Reading a Binder Interface: Mutations on a Minibinder against an L,D-TPase Catalytic Domain

The target is the L,D-TPase catalytic domain-containing protein from Pseudomonadota; L,D-transpeptidases are enzymes that crosslink the bacterial cell wall.

Target sequence: MKRAIITVALLLTATGFARADFANVEPDLRKADRVVVHKSDRVLHLVRDGRVLRTYPISLGGRPEGHKQEEGDQRTPEGEYVLDWRNPVSDFYMSIHVSYPNERDLRQARAAGRDPGSMIMIHGLPNDSPPTRTDYLDEDWTDGCIAVSNQAMIDIWLSVEDNTPITILP
Starting binder, a minibinder of 84 residues: MKLDVTLEFDEELPEKTLKILEEVFEEVIQDLSGYFAQGVEIDLKAMVSLIGAFMNGHGLSKKEMRELVEFMNKHAKLIIEEVQ

Folding the sequences together gives this model.
């Protein structure tokens, strides 16, 4: 019987490291305590203590103006939400769920007799993309989700904890 | 600085699956090198999630990838050691 063991050796050249004791620096200073999306600017900000840590370009739904009103309208929600769960085996690389619809969205949809939709995610690029395609973020192509580059998705994944608030602005 | 990043499994794996995991794990570790250099702590759950994402294009179905992610969360141990 054989136990499987996989080891990768990594040589790091880290500018600014003086001693091994810097390896104990808490990574919490890299963590966002809020995500802010500006739809008009097509940017997502990782924010901590009111300061922008990092900014990434995004793509929106194919009808990007205005708050999502119903299933199938290709609009990206606007408002206050949380990033409440995540999926590492996504059709779009990795994805983190935005808690759309919130209580206000549900009330508005009920009053209008409409299905508000669901499953709004922050996600990477389609898994079946040609390996050389780099232009996905030049246009809005989602059904209402927020798409980022795969490298941005890695950073968001590592920097955002479950139930981090997200504000999506026009 | 030199790091050894190890996935150790308490169950046997088919050799074909091990080959895929070896390739994918090396890809993930190389892409994370900047995070390791900054001292970002990456736990097993985060590592398995990244392996899951990187498995796309290695001939596994979505079901097989999901099953392998679940297997790794249950049976793998992640060991990160600074070496000379």
């Amino acid at each position: 019987m054989k136990r499987a063991i996989i080891t990768v050796a990594l040589l790091l050249t880290a500018t600014g490291f003086a001693r091994a004791d810097f390896a104990n620096v808490e990574p919490d200073l890299r963590k966002a305590d809020r995500v802010v999306v500006h739809k008009s600017d097509r940017v997502l900000h990782l924010v901590r203590d009111g300061r922008v840590l990092r900014t990434y370009p995004i793509s929106l739904g194919g009808r990007p103006e205005g708050h999502k009103q119903e299933e199938g309208d290709q609009r990206t929600p606007e408002g206050e939400y949380v990033l409440d769960w995540r999926n590492p085996v996504s059709d779009f690389y990795m994805s983190i769920h935005v808690s759309y619809p919130n209580e206000r969205d549900l009330r508005q949809a009920r009053a209008a007799g409409r299905d508000p939709g669901s499953m709004i995610m922050i996600h990477g690029l389609p898994n079946d993309s040609p390996p050389t395609r780099t232009d996905y973020l030049d246009e809005d192509w989602t059904d209402g989700c927020i798409a980022v580059s795969n490298q941005a998705m890695i950073d968001i994944w590592l920097s955002v904890e479950d139930n981090t608030p997200i504000t999506i602005l026009p | 600085m030199k790091l050894d990043v190890t996935l150790e499994f308490d169950e046997e794996l088919p050799e074909k699956t091990l080959k895929i995991l070896e390739e994918v794990f090396e890809e993930v570790i190389q892409d994370l090198s900047g995070y390791f250099a900054q001292g970002v702590e990456i736990d097993l759950k985060a590592m398995v999630s990244l392996i899951g994402a990187f498995m796309n294009g290695h001939g596994l179905s979505k079901k097989e990838m999901r099953e392998l992610v679940e297997f790794m969360n249950k049976h793998a141990k992640l060991i990160i050691e600074e070496v000379q």

Every structure here is a computed model, and every effect on binding is a computed prediction, not a laboratory measurement.

In the model, the binder's first strand (M1 to F9) lies antiparallel to the target strand A4 to L12, joined by backbone hydrogen bonds. Binder helix 1 covers the nonpolar side chains of that strand, with F25 on I6 and V8, and F36 on L10. At the end of this helix, Y35 reaches the target's R30, I154 and L158. Helix 2 faces target residues P88, Y93, M94, I154 and W157. Helix 3 brings K62 to D91 and M65 to V89. Below, "the parent" is the best design so far, and each mutant is compared with it.

1. If it isn't too much trouble, could you say whether E to D at position 12 is likely to hurt the interaction with the target? Result: No, the predicted interaction stays about the same, and the parent is kept. In the loop after strand 1, the parent's E12 touches target M1 and its side chain hydrogen-bonds to the backbone of K2. The shorter D12 only grazes R3. The lost contacts probably contributed little.

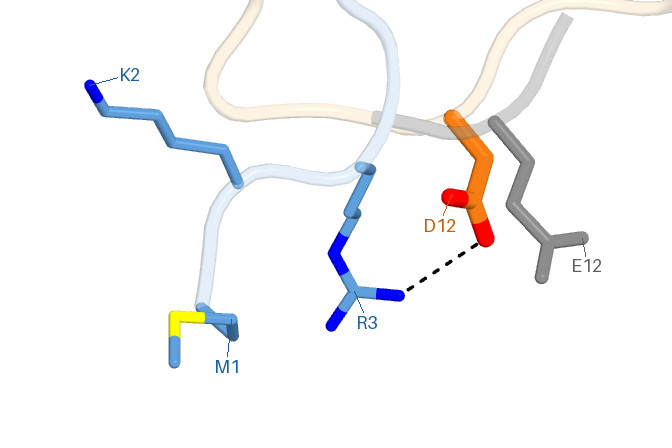
Close-up of E12D with target residues M1, K2 and R3; the old side chain is gray, the new one orange and the target's residues blue. Each close-up shows one of several predicted models, with close polar atoms joined by dashes; only those that persist from model to model count as bonds in the text.

2. For a report, a short answer would be welcome: what is the expected effect of G to S at position 52 together with K to R at position 62? Result: Expected to diminish binding, so the parent stays. On helix 2, S52 presses against target P88, which G52 hardly meets. On helix 3, R62 keeps the salt bridge to D91 and adds a side-chain hydrogen bond to the backbone of V89. The contacts therefore don't explain the loss, and the pair can't be separated.

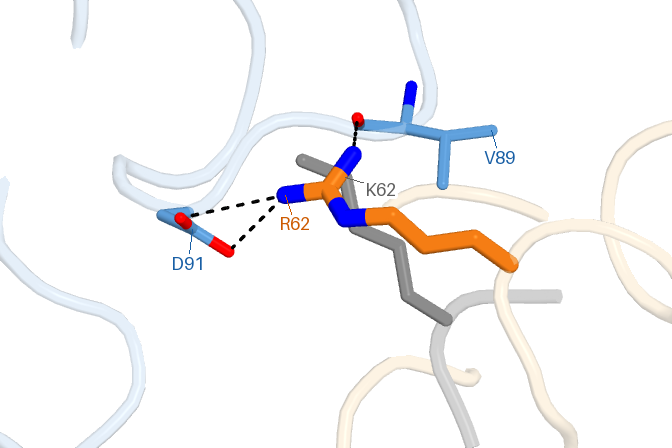
Close-up of K62R with target residues V89 and D91.

3. Predict the outcome of V to H at position 5 together with L to M at position 50 on complex formation with the target. Result: Complex formation is predicted to be disfavoured, and the parent remains. H5, in strand 1, keeps the backbone pairing with target V8 and now also touches L10. M50, on helix 2, still meets M94 and I154. A polar histidine ring beside a leucine may be the poorer match, but the two mutations were made together, so this is only a guess.

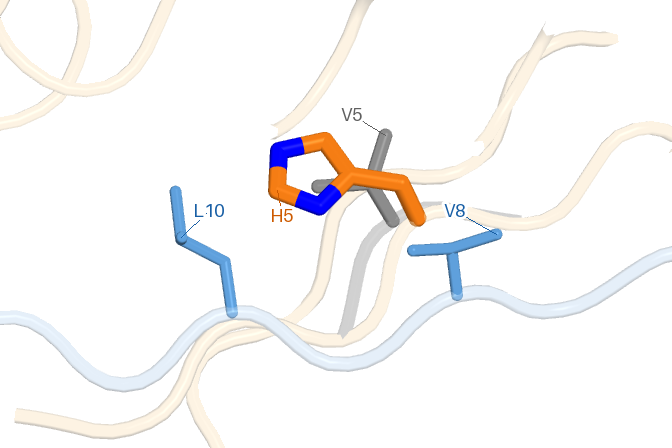
Close-up of V5H with target residues V8 and L10.

4. What does F to N at position 54 do to how well the binder recognises the target? Result: Recognition is predicted to improve, and this mutant becomes the new parent. On helix 2, F54 only brushes target Y93 and I154. N54 forms a hydrogen bond to Y93. A polar side chain probably makes better use of this spot than an aromatic ring with little to rest on.

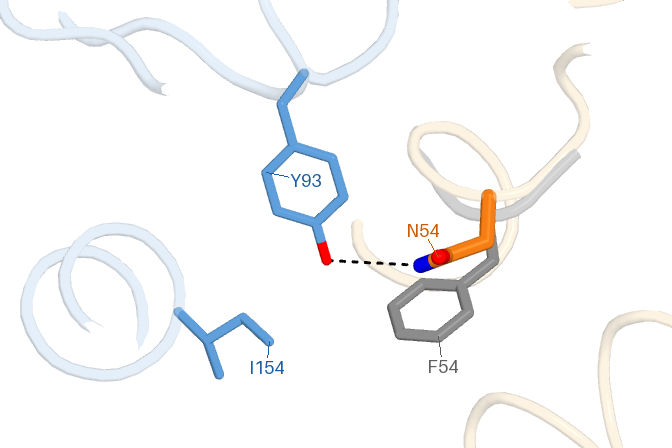
Close-up of F54N with target residues Y93 and I154.

5. Relative to the parent, would S to A at position 33 be expected to raise or lower binding? Result: Neither; predicted binding is about unchanged, and the parent stays. This helix 1 residue sits against target L10 before and after. The serine makes no hydrogen bond to the target, so losing its hydroxyl probably costs little.

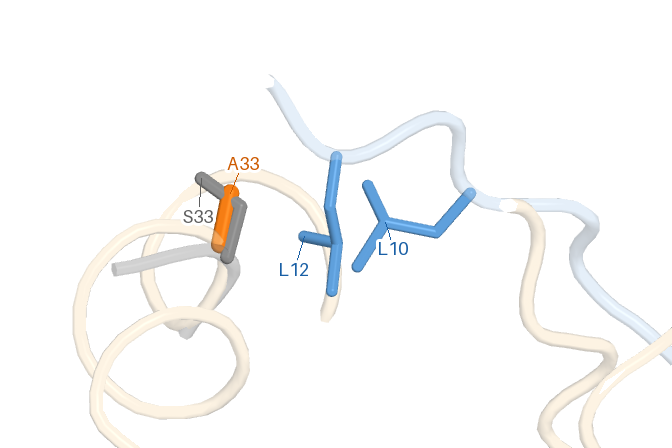
Close-up of S33A with target residues L10 and L12.

6. Say whether E to R at position 26 together with F to Q at position 36 hurts or helps the binder's binding. Result: Hurts, by a wide margin in the prediction; the parent stays. Both residues are on helix 1. F36 covers target L10 and L12, while Q36 has no steady contact; R26 meets V8 more weakly than E26 did. Contacts from S33 to L10 and S49 to P88 also go, as does N54's hydrogen bond to Y93. Replacing a large nonpolar ring with a polar side chain probably uncovers the leucines, though R26 may share the blame.

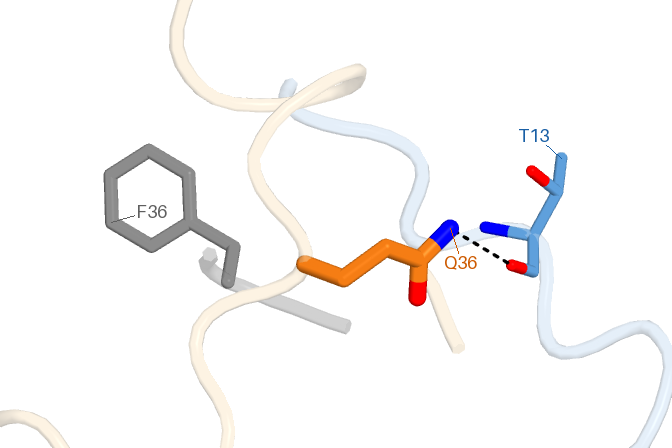
Close-up of F36Q, with the old binder laid onto the new pose and target residue T13 drawn.

7. Could you let me know whether A to G at position 53 is likely to hurt the interaction with the target? Result: Yes, it is predicted to hurt it badly, and the parent is kept. In the parent, A53 on helix 2 shares a backbone hydrogen bond with target P88 and touches Y93 and M94. G53 only grazes Y93 and N127, and neighbouring N54 loses its hydrogen bond to Y93. The missing backbone bond to P88 is a likely part of the cost.

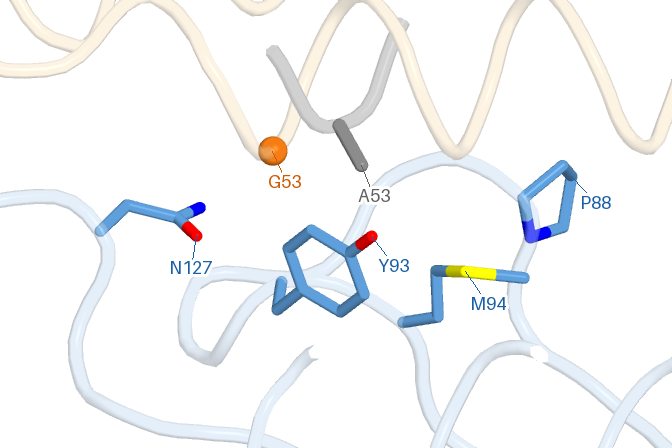
Close-up of A53G with target residues P88, Y93, M94 and N127.

8. In brief, what is the expected effect on binding of L to K at position 3 together with Y to V at position 35? Result: Expected to diminish binding greatly; the parent stays. K3, in strand 1, keeps its backbone pairing with target L10 and its contact with L12. Y35, on helix 1, touches R30, I154 and L158, whereas V35 has no steady contact. The smaller side chain probably leaves a gap there, but the charge introduced at position 3 could also matter.

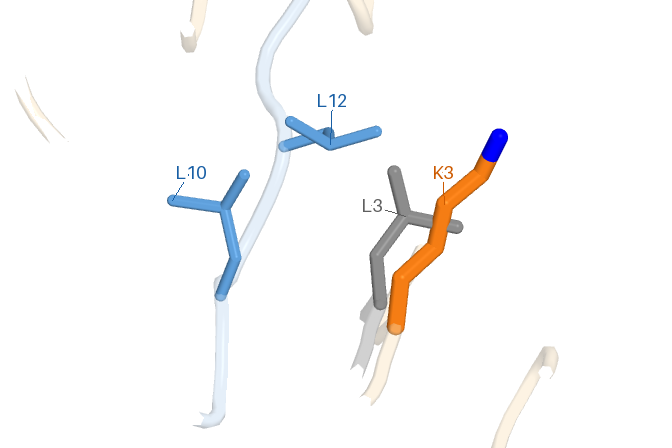
Close-up of L3K with target residues L10 and L12.

9. Predict the outcome of A to V at position 46 together with R to E at position 66 on complex formation. Result: Complex formation is predicted to be about unaffected, and the parent stays. V46, on helix 2, still only skims the target, at L158. E66, on helix 3, rests on V89 as R66 did. Elsewhere, E11 and L13 gain contacts with A4, while L18 loses A4 and Y35 loses I154. R66 makes no salt bridge in the parent, which may be why reversing its charge is tolerated.

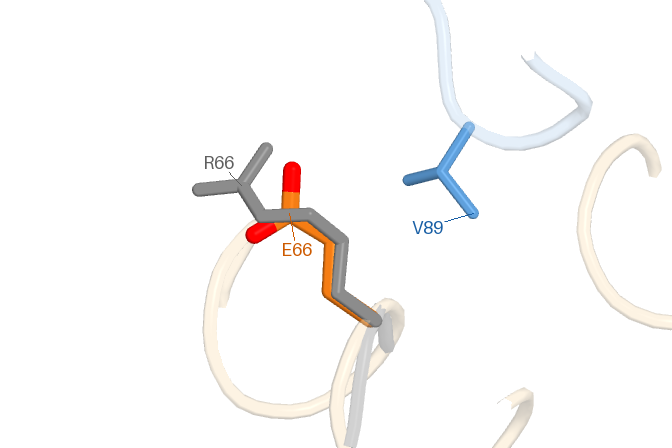
Close-up of R66E with target residue V89.

10. How does A to L at position 37 affect how well the binder recognises the target? Result: Recognition is predicted to look essentially the same, so the parent stays. On helix 1, A37 touches target L12 and F17; L37 keeps L12 but loses F17. The larger nonpolar side chain brings no extra contact, which fits the lack of gain.

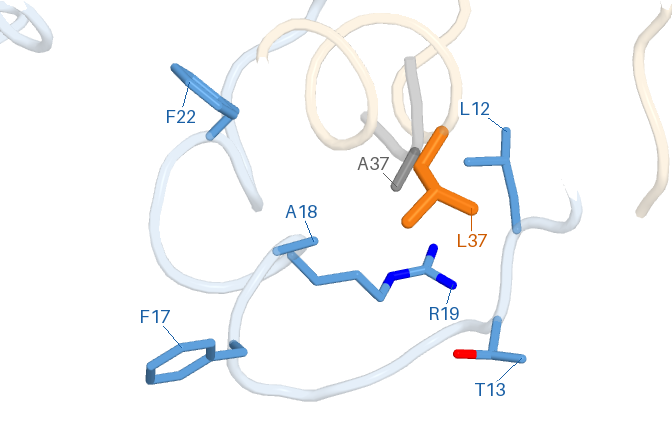
Close-up of A37L with target residues L12, T13, F17, A18, R19 and F22.

11. Would A to S at position 53 be expected to raise or lower binding relative to the parent? Result: Lower it, most likely, and by a large amount; the parent is kept. S53 still touches target Y93 and M94, but its side chain now hydrogen-bonds to the backbone of P88 in place of the backbone-to-backbone bond. K45 even gains a salt bridge with D162. As with glycine here, that backbone pairing is lost, which may matter, though the contacts alone hardly account for so large a drop.

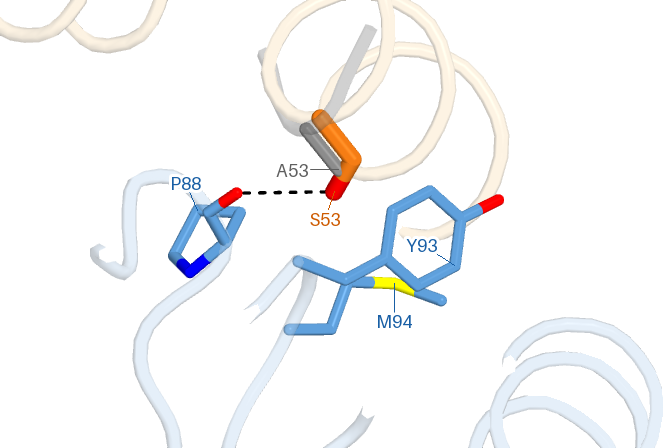
Close-up of A53S with target residues P88, Y93 and M94.

12. Does L to V at position 18 together with I to V at position 29 hurt or help binding to the target? Result: Helps, according to the prediction, and this mutant becomes the new parent. Both residues are on helix 1. V18 keeps target A4 and exchanges I6 for K2; V29 keeps V8 and L10. Nearby, E12 and P14 now touch M1, and L13 gains a backbone hydrogen bond with K2, while Y35 loses I154. The slimmer nonpolar side chains may let the loop settle closer, but neither mutation is tested alone.

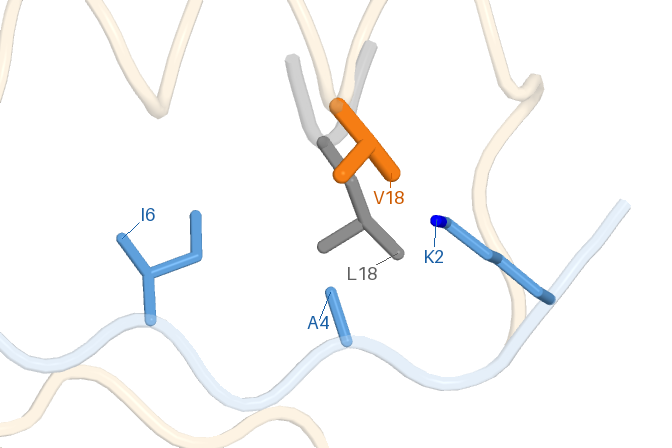
Close-up of L18V with target residues K2, A4 and I6.

13. Is N to Y at position 54 together with M to K at position 65 likely to hurt the interaction? Result: Yes, it is predicted to hurt it severely, and the parent stays. N54's hydrogen bond to target Y93 disappears, and Y54 merely brushes Y93 and I154. On helix 3, M65 rests on V89, but K65 scarcely meets it. Y35 also loses a hydrogen bond to D155, and R66 its contact with V89. A charged lysine is probably a poor substitute beside valine, but the two mutations' shares are unknown.

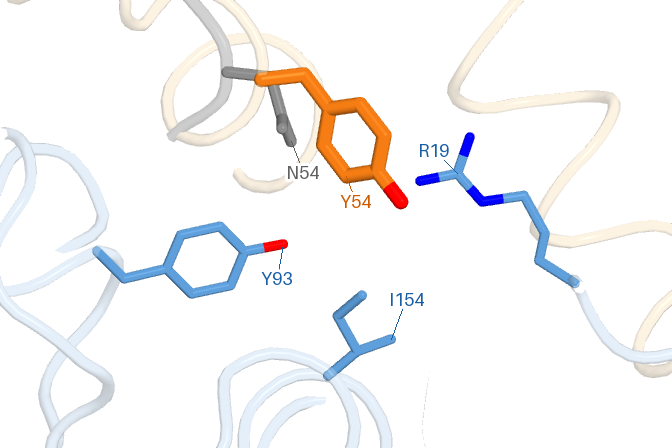
Close-up of N54Y with target residues R19, Y93 and I154.

14. What is the expected effect on binding of L to I at position 13 together with S to D at position 49? Result: Expected to enhance binding, and this mutant becomes the new parent. I13, in the loop, keeps its backbone hydrogen bond with target K2. On helix 2, D49 still touches P88 and W157 and adds a hydrogen bond to W157. Y35 regains I154, while E15 loses K2. The new polar bond is a plausible source of the gain, though the pair isn't separated.

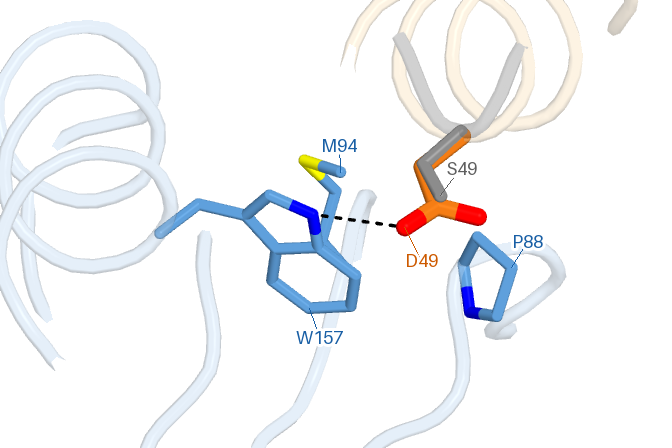
Close-up of S49D with target residues P88, M94 and W157.

15. Predict the outcome of D to S at position 10 on complex formation with the target. Result: Predicted to leave complex formation about unaffected; the parent stays. This loop residue only skims target R3, before and after. D10 forms no salt bridge with that arginine, so removing its charge probably gives up little.

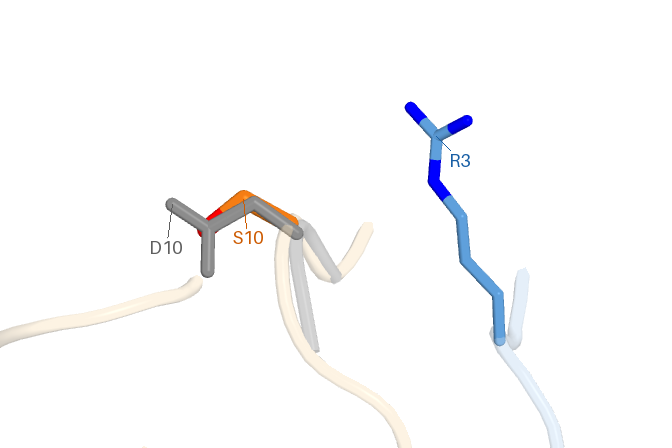
Close-up of D10S with target residue R3.

16. What do E to K at position 11 and D to S at position 49, made together, do to how well the binder recognises the target? Result: Recognition is predicted to suffer, and the parent is kept. S49 still touches target P88 and W157 but lacks the hydrogen bond to W157. K11, like E11, lies loosely near K2 and R3. Either the lost bond or the placing of a positive charge near two others could be responsible.

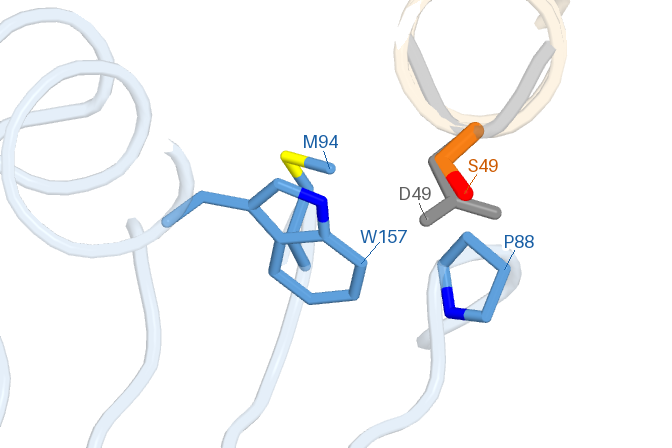
Close-up of D49S with target residues P88, M94 and W157.

17. Would D to E at position 4 be expected to raise or lower binding? Result: Neither; predicted binding stays about the same, and the parent stands. In strand 1, both side chains touch target T7. The charge is unchanged and only the length differs, which probably explains the small effect.

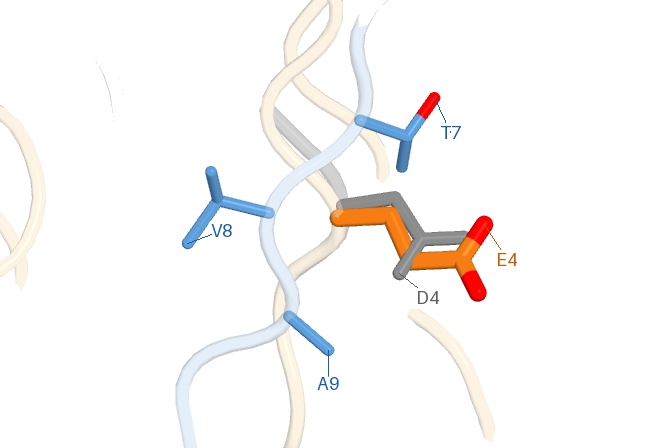
Close-up of D4E with target residues T7, V8 and A9.

The best design overall is therefore the mutant from paragraph 14, which carries F54N, L18V, I29V, L13I and S49D. It is predicted to bind far better than the starting design.

Final binder: MKLDVTLEFDEEIPEKTVKILEEVFEEVVQDLSGYFAQGVEIDLKAMVDLIGANMNGHGLSKKEMRELVEFMNKHAKLIIEEVQ

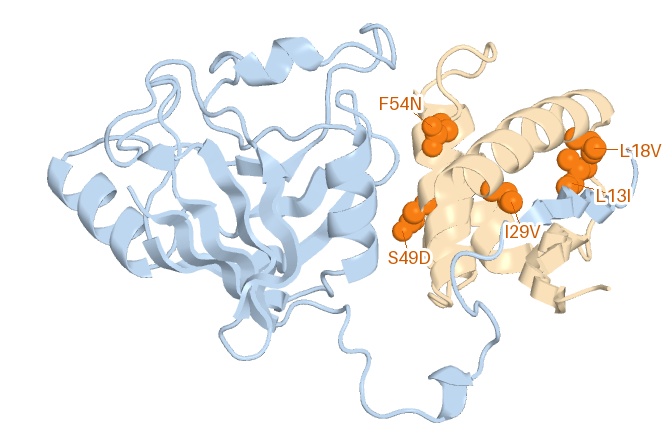
The whole final complex, with the target pale blue, the binder pale orange and the side chains that differ from the start shown as orange spheres.

What does this target want from a binder? The predictions favor a strand paired along target residues A4 to L12, with a nonpolar helix face over it. Valines at 18 and 29 suit that face, though they were tested only as a pair. Keeping F36, Y35 and M65 looks prudent: replacing each came with a large predicted loss, but always alongside a second mutation.

The clearest lesson is at position 53, facing P88, Y93 and M94. Alanine is favored there, and both glycine and serine, each tried alone, are predicted to be much worse. Next to it, position 54 favors asparagine, which can hydrogen-bond to Y93, over phenylalanine. Aspartate at 49, bonded to W157, is also favored, with the doubt that every test of it included another mutation. K62 pairs with D91, and the one change tried there, made together with G52S, did not help.

Positions 4, 10, 12, 33 and 37 tolerate the single changes tried, so they offer little to gain from similar swaps. The main things to avoid are disturbing alanine 53 and, more tentatively, placing polar or charged side chains where the binder covers the target's nonpolar residues.